The starting design was an 86-residue helical minibinder set against a DUF4336 domain-containing protein from Comamonas.

Target sequence: MHKSTETWQAIADGVWALSYHFSNAGMKVSTRMTVIRLADGSLFSHSAVPLTDGQKAALDALGPLQAIVAPSAMHHLFVGKLARLYPQARIYGTQGVLRKRPDLPLLEPLPPDSEAPWAGQLQCLRLDGLPMLDETLWFHPASGSLIATDVLQCWQGPLSLPVRMYLGLTGGHERLTVPRTVRLLVRDRAAVRSWVKQVESWPVQRVILLHNSVIDDQPMKQLREALSIWD

Starting binder: MSKEEEIRLEAKDDREIFQEAARNYVKKVRSGELQDDRIIFRMREELEGLYQAVKFGGLEPTEEEKRLIKEVRKKAREARERLKRQ

Structure prediction before any mutation:
Amino acid sequence: MHKSTETWQAIADGVWALSYHFSNAGMKVSTRMTVIRLADGSLFSHSAVPLTDGQKAALDALGPLQAIVAPSAMHHLFVGKLARLYPQARIYGTQGVLRKRPDLPLLEPLPPDSEAPWAGQLQCLRLDGLPMLDETLWFHPASGSLIATDVLQCWQGPLSLPVRMYLGLTGGHERLTVPRTVRLLVRDRAAVRSWVKQVESWPVQRVILLHNSVIDDQPMKQLREALSIWD
Amino acid sequence: MSKEEEIRLEAKDDREIFQEAARNYVKKVRSGELQDDRIIFRMREELEGLYQAVKFGGLEPTEEEKRLIKEVRKKAREARERLKRQ
Repeated sequence: MHKSTETWQAIADGVWALSYHFSNAGMKVSTRMTVIRLADGSLFSHSAVPLTDGQKAALDALGPLQAIVAPSAMHHLFVGKLARLYPQARIYGTQGVLRKRPDLPLLEPLPPDSEAPWAGQLQCLRLDGLPMLDETLWFHPASGSLIATDVLQCWQGPLSLPVRMYLGLTGGHERLTVPRTVRLLVRDRAAVRSWVKQVESWPVQRVILLHNSVIDDQPMKQLREALSIWD
Repeated sequence: MSKEEEIRLEAKDDREIFQEAARNYVKKVRSGELQDDRIIFRMREELEGLYQAVKFGGLEPTEEEKRLIKEVRKKAREARERLKRQ
């Protein structure tokens, strides 16, 4: 049984995250729920994790959870469980999530930012040109936090010494990257270049990755380097 | 949703990504659009991971998926041999 001894981590003023570790395909993996307190005191969730009673009580102490977002067709597994714990919360998802989760009849499409409960406080950017990922990027200007799922990754986990030396020689370990195979999924290069320019225009102070890391060491430099594959 | 059902949903997502990525890998390597042998060699690891995730998620690979991973492995070996010869 996978344990959830994690506690909510304050990432920035009004931003908290909780990691959840589990096994998939014989490998240990992690996911992350990122929570942002909105101006009206309510909470917004990017993704979802299973919550223990203690983790739920700690979240409730931060404010009422009223918006839950499934940010891509690849990251929707725990949204239903979270929604059952918070029946007053509205659930939003990408078109890919809507197609994959007909079992969630209250799931709504993502609204335009100007019509959303997070209007003026979060910016949602669709990753046009990469439709298979069905991914959205989320920027919280007040904290400078960029929240990503699959398009950006950081290599993590136990590595043997020879592998660490190899990655160090190639520059690939513990740095923000775009996986090489993402190049194989591009359907519209001009669309990709467009959202890359938008991301690079944001004054990012940290990148919150779904799977393992918060990148706060020179985040704009790392982001520029990772996205340079699209130049 | 049960834990088993959640695992199967993840495997289906991995399947979709693997199929598209592997088809394009083979197409681009054959056409010469993808020529960098270092990239051709290294993409195999990521594609292999997706293929194995489908299997560990309880989905039997299709005949196309088996053919695709064999071709990916072949192209990666050929790229490695070219790199060894410079």

Nothing here was measured in a laboratory: every structure and every effect on binding was a computational prediction.

Two binder helices met the target. Along the first, E6, L9 and E10 lay against the target loop carrying H76 and L77. Binder E6 formed a salt bridge with target K81, as D13 and E16 did with target K100. Farther along, binder I17, E20, A21 and Y25 covered a hydrophobic patch of target M74, M132, L184 and L185. From the second helix, R42, M43, E46 and L47 gathered around target R180 and T181, while F56 touched target A25.

## Candidate 1: E6D

The swap E6D left predicted affinity about the same. The shorter acid kept the salt bridge to target K81 and, as the binder shifted, rested on target F78 instead of L77. The starting design remained the best design so far.

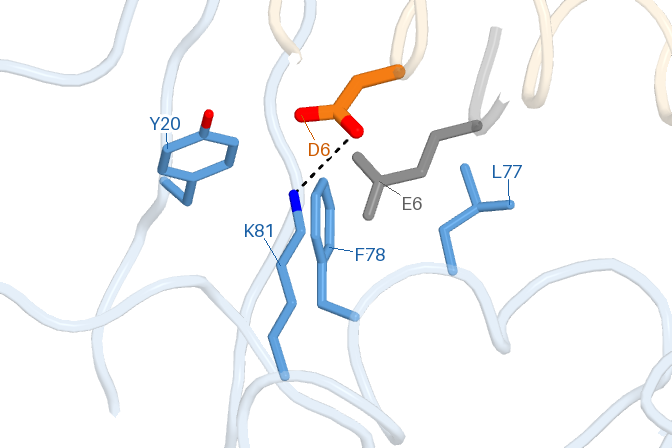
E6D beside target Y20, L77, F78 and K81, with the old side chain gray, the new one orange and target residues blue. Throughout, dashed lines are the polar contacts of just the one model drawn; the description keeps to bonds found in a majority of the models.

## Candidate 2: E46Y

With E46Y, computed binding went down sharply. The glutamate had hydrogen-bonded to the backbone of target R180 and T181 and to the T181 side chain. Tyrosine gave no reliable pose, perhaps because a bulky ring could not stand in for a carboxylate there.

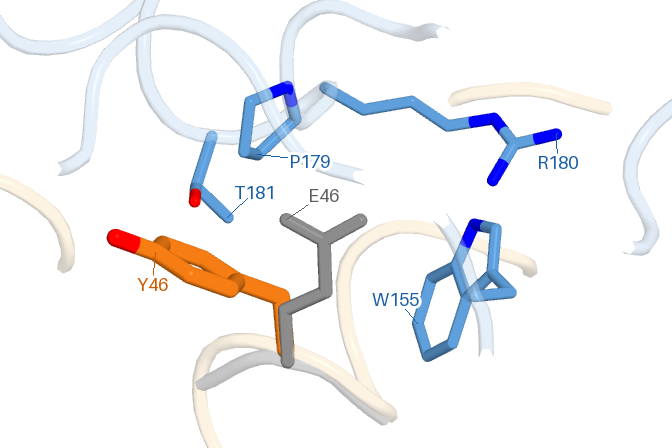
E46Y overlaid on the earlier pose, near target W155, P179, R180 and T181.

## Candidate 3: E46W

E46W also ranked far lower. The binder could not be placed with confidence, but tryptophan was plausibly too large for the glutamate's site and ill suited to accepting its hydrogen bonds.

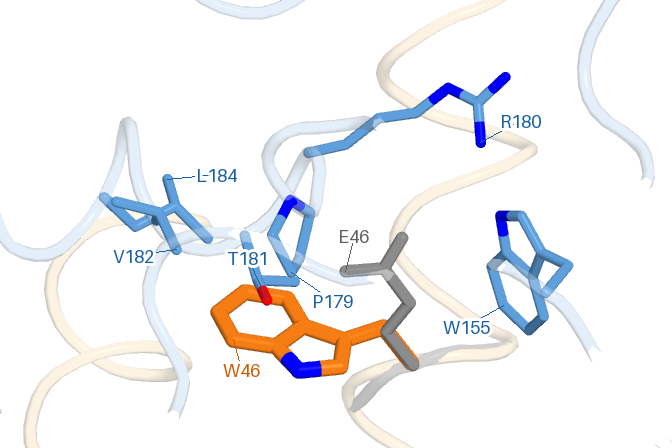
E46W overlaid on the earlier pose, near target W155, R180, T181 and L184.

## Candidate 4: K3R/L9F

The pair K3R/L9F was expected to hurt binding. In the first helix, K3 had only grazed target H2, while L9 had rested on target H76. The new pose was uncertain, and neither swap could be blamed separately.

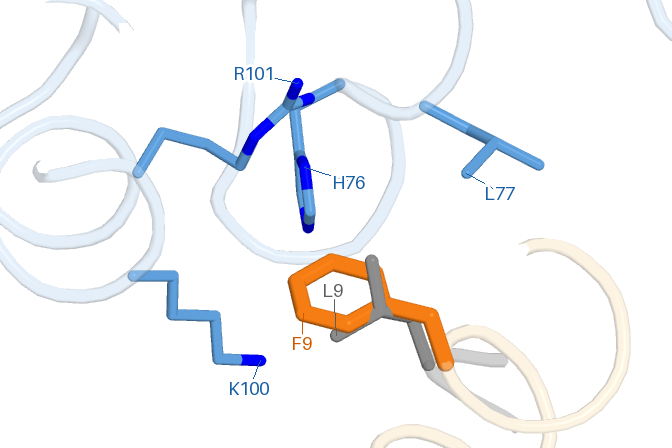
L9F with target H76, L77, K100 and R101.

## Candidate 5: D13K

Predicted affinity was much lower with D13K. The aspartate had touched target M74 and paired with target K100. No dependable pose emerged, but a lysine facing another lysine probably turned attraction into repulsion.

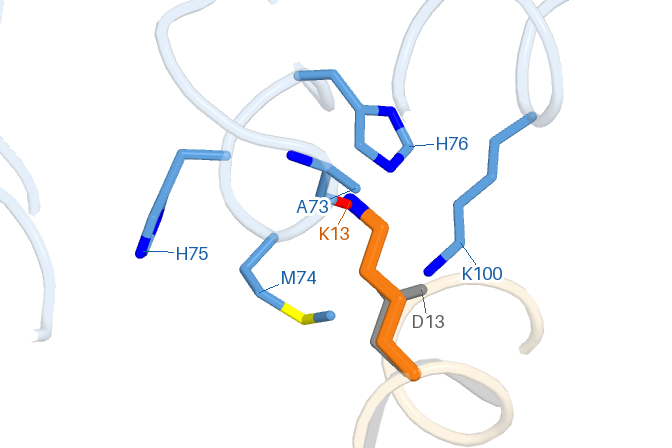
D13K overlaid on the earlier pose, near target M74, H76 and K100.

## Candidate 6: E6G

E6G made little difference to computed binding and was not kept. Glycine gave up the salt bridge to target K81 and scarcely reached target L77, suggesting that this side chain contributed little, although new contacts at binder E46 may have compensated.

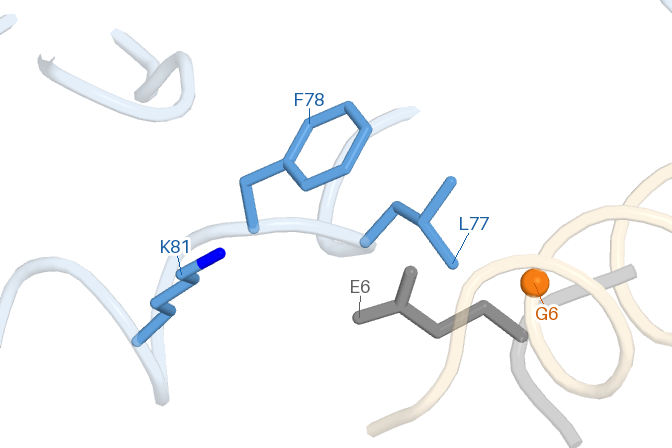
E6G with target L77, F78 and K81.

## Candidate 7: E20Y

E20Y ranked about level with the starting design and was set aside. Like the glutamate, tyrosine lay against target M132 and L185, and it also reached target R187. The position apparently accommodated either chemistry.

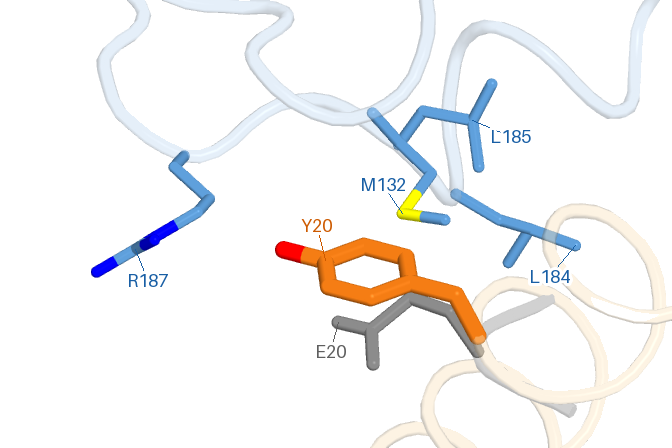
E20Y with target M132, L184, L185 and R187.

## Candidate 8: A21W

The A21W candidate was expected to be a far weaker binder. Alanine had sat directly against target L184, probably leaving no room for a double ring, though the new arrangement was too uncertain to confirm this.

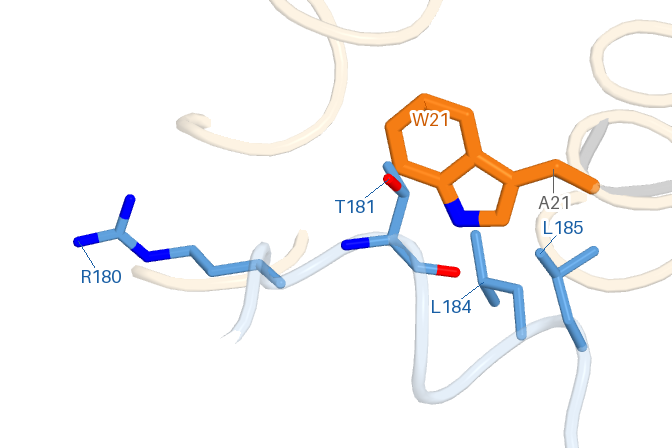
A21W overlaid on the earlier pose, near target R180, T181, L184 and L185.

## Candidate 9: E46K

E46K sent computed binding steeply down, and no trustworthy pose remained. Lysine could not accept the glutamate's hydrogen bonds, and it would presumably have brought positive charge close to target R180.

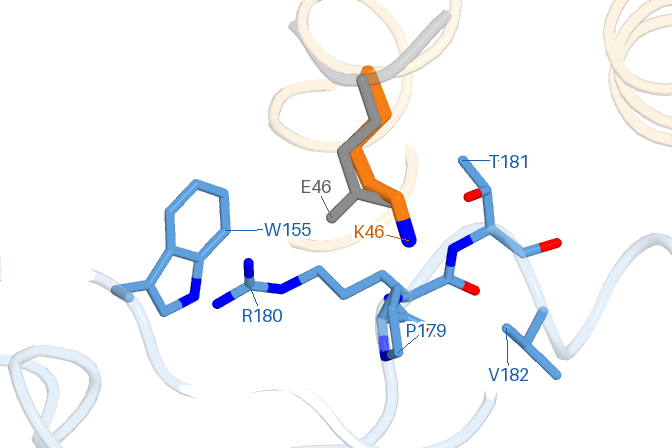
E46K overlaid on the earlier pose, near target P179, R180 and T181.

## Candidate 10: A21Y/R42K

Together, A21Y/R42K ranked much lower. Binder A21 had touched target L184, and R42 had touched target T170 and R180; their new contacts were unresolved. Crowding at position 21 would match the tryptophan result, but neither swap was tested alone.

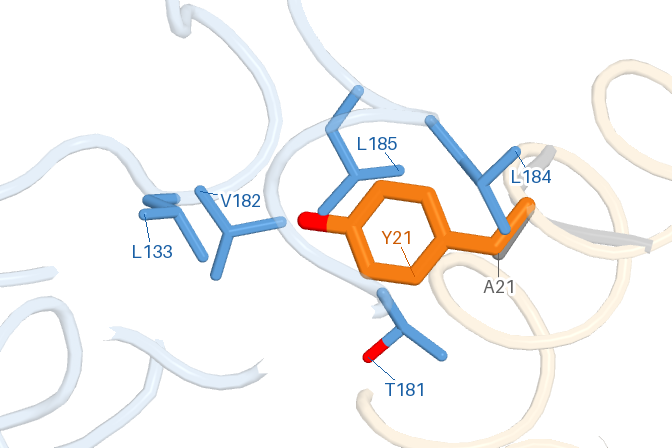
A21Y overlaid on the earlier pose, near target L133, T181, L184 and L185.

## Candidate 11: R42E

With R42E, predicted affinity was higher. The binder's arginine had placed a positive charge beside target R180, whereas glutamate formed a salt bridge with it. Exchanging repulsion for attraction was the likely benefit. Elsewhere, binder F56 traded target A25 for Y166. This became the best design so far.

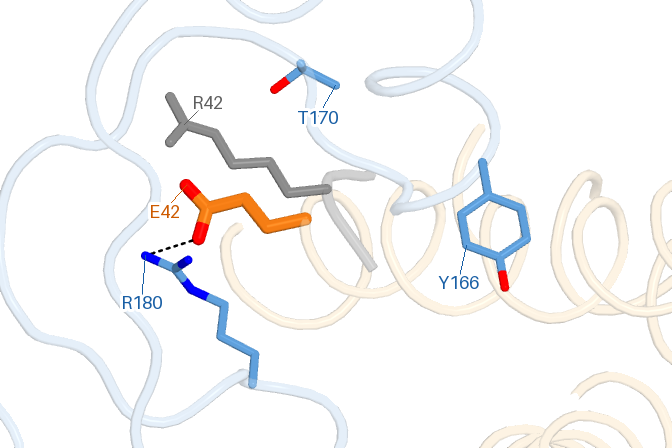
R42E with target Y166, T170 and R180.

## Candidate 12: E46M

Added to R42E, the swap E46M was expected to hurt binding greatly. The glutamate had still been hydrogen-bonded to target R180 and T181, and methionine yielded no credible pose. Since the two side chains are similar in length, lost polarity seemed a likelier cause than bulk alone.

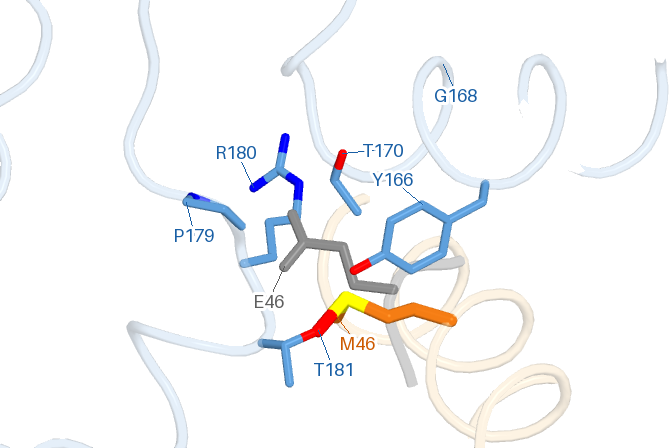
E46M with target G168, T170, R180 and T181.

## Candidate 13: E6D/E46Q

Computed binding went down with E6D/E46Q. Binder D6 formed a salt bridge with target K81. Glutamine hydrogen-bonded to the backbone of target G168 and T181, but lacked the bonds to the R180 backbone and T181 side chain. As E6D had been neutral earlier, suspicion fell on losing the acid at 46, without proof.

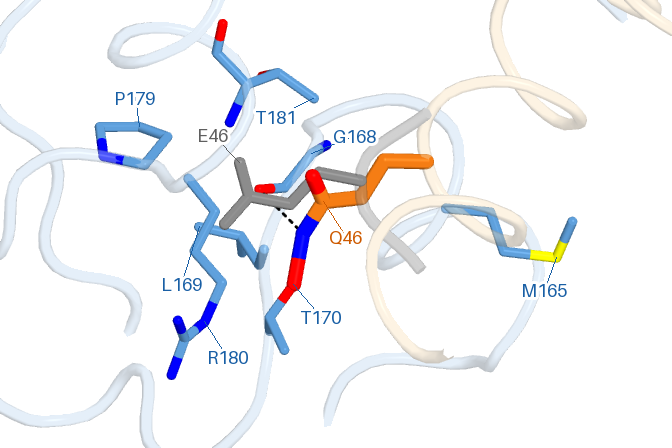
E46Q with target G168, T170, R180 and T181.

## Candidate 14: E46A

E46A ranked lower than the R42E design. Alanine touched target G168 and made none of the hydrogen bonds to target R180 and T181. The penalty was milder than with methionine, suggesting that a small side chain cost less than a larger, mismatched one.

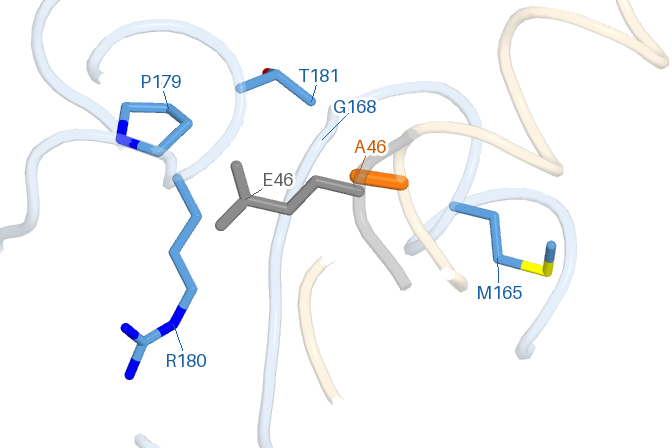
E46A with target M165, G168, R180 and T181.

## Candidate 15: E10K

The E10K candidate was expected to be a much stronger binder. Glutamate had rested on target L77, while lysine reached target V29. No new salt bridge appeared, and the contacts did not explain so large a gain; relief of negative charge along the acidic first helix was one possibility. E10K/R42E became the best design so far.

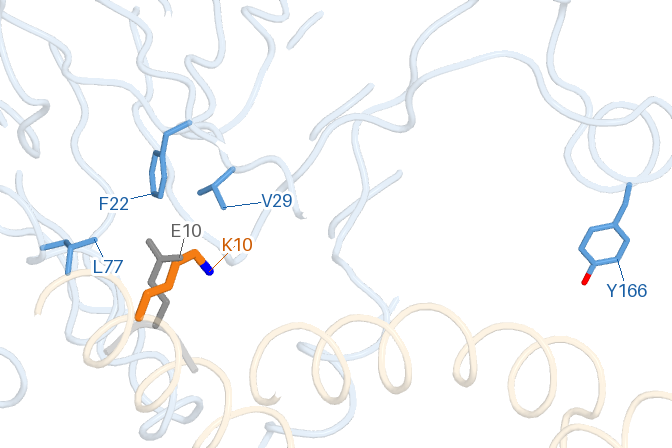
E10K with target F22, V29, L77 and Y166.

## Candidate 16: R38K

Predicted affinity held steady with R38K, which was not carried forward. This second-helix swap preserved the charge, and neither side chain made a lasting contact with the target.

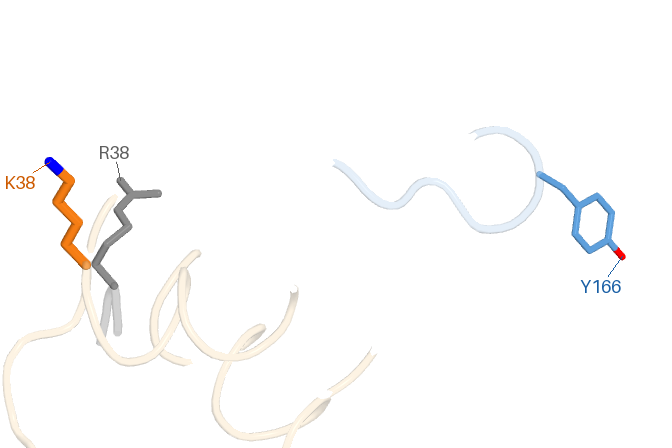
R38K with target Y166.

## Candidate 17: R44G/F56D

Computed binding went up with R44G/F56D. Position 44 had no consistent target contact before or after. At 56, phenylalanine had touched target A25 and M27, and aspartate kept only A25. Binder E46 and L47 also lost contacts with target T181. These losses did not explain the gain, and neither swap could take the credit alone. Both joined the best design so far.

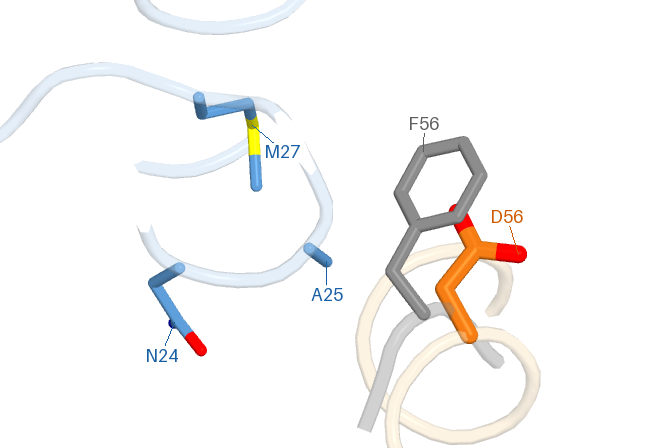
F56D with target N24, A25 and M27.

## Candidate 18: K10E

The reversal K10E ranked far lower and was dropped. Lysine had by now settled against target L77, whereas glutamate only brushed target F22, V29 and L77. Binder E46 regained its hydrogen bond to target T181, but that did not rescue the candidate. Lysine thus outranked glutamate at position 10 in two different backgrounds.

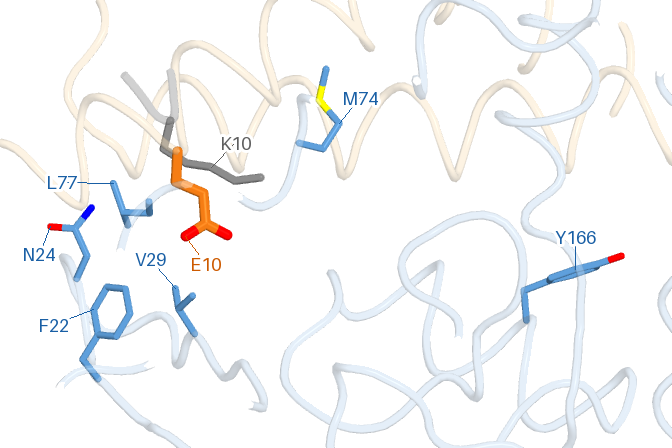
K10E with target F22, V29, L77 and Y166.

## The final design and the target's preferences

The best design overall was candidate 17, carrying E10K/R42E/R44G/F56D. It ranked far higher than the start, and its interface was predicted with confidence.

Final binder: MSKEEEIRLKAKDDREIFQEAARNYVKKVRSGELQDDRIIFEMGEELEGLYQAVKDGGLEPTEEEKRLIKEVRKKAREARERLKRQ

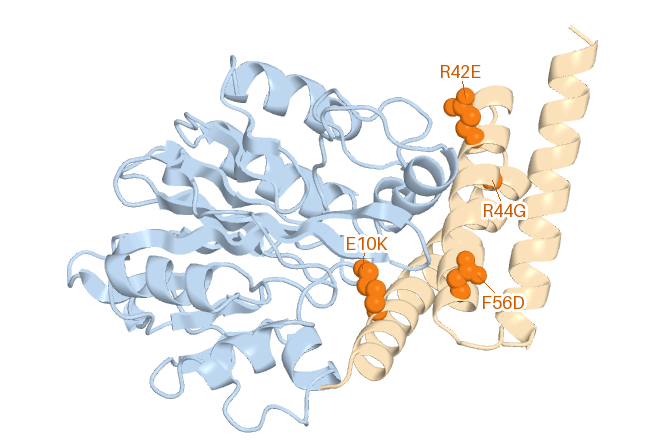
The final complex, with the target pale blue, the binder pale orange and side chains changed from the start as orange spheres.

On the binder's first helix, the predictions favored lysine over glutamate at 10, aspartate over lysine at 13 beside target K100, and a small residue at 21 against target L184. Binder I17, Y25 and M43 covered the target's hydrophobic patch, and L50 and A53 met target Y166, though none of these was varied. Positions 6, 20 and 38 tolerated the swaps tried.

On the second helix, the predictions favored glutamates at 42 and 46. Both ended in salt bridges with target R180, and E46, which outranked every replacement, also hydrogen-bonded to target T170. Glycine at 44 and aspartate at 56 were supported only as a pair. The choices to avoid, by these predictions, were positive charge facing target K100 or R180, glutamate at binder position 10, large rings at 21, and giving up the acid at 46.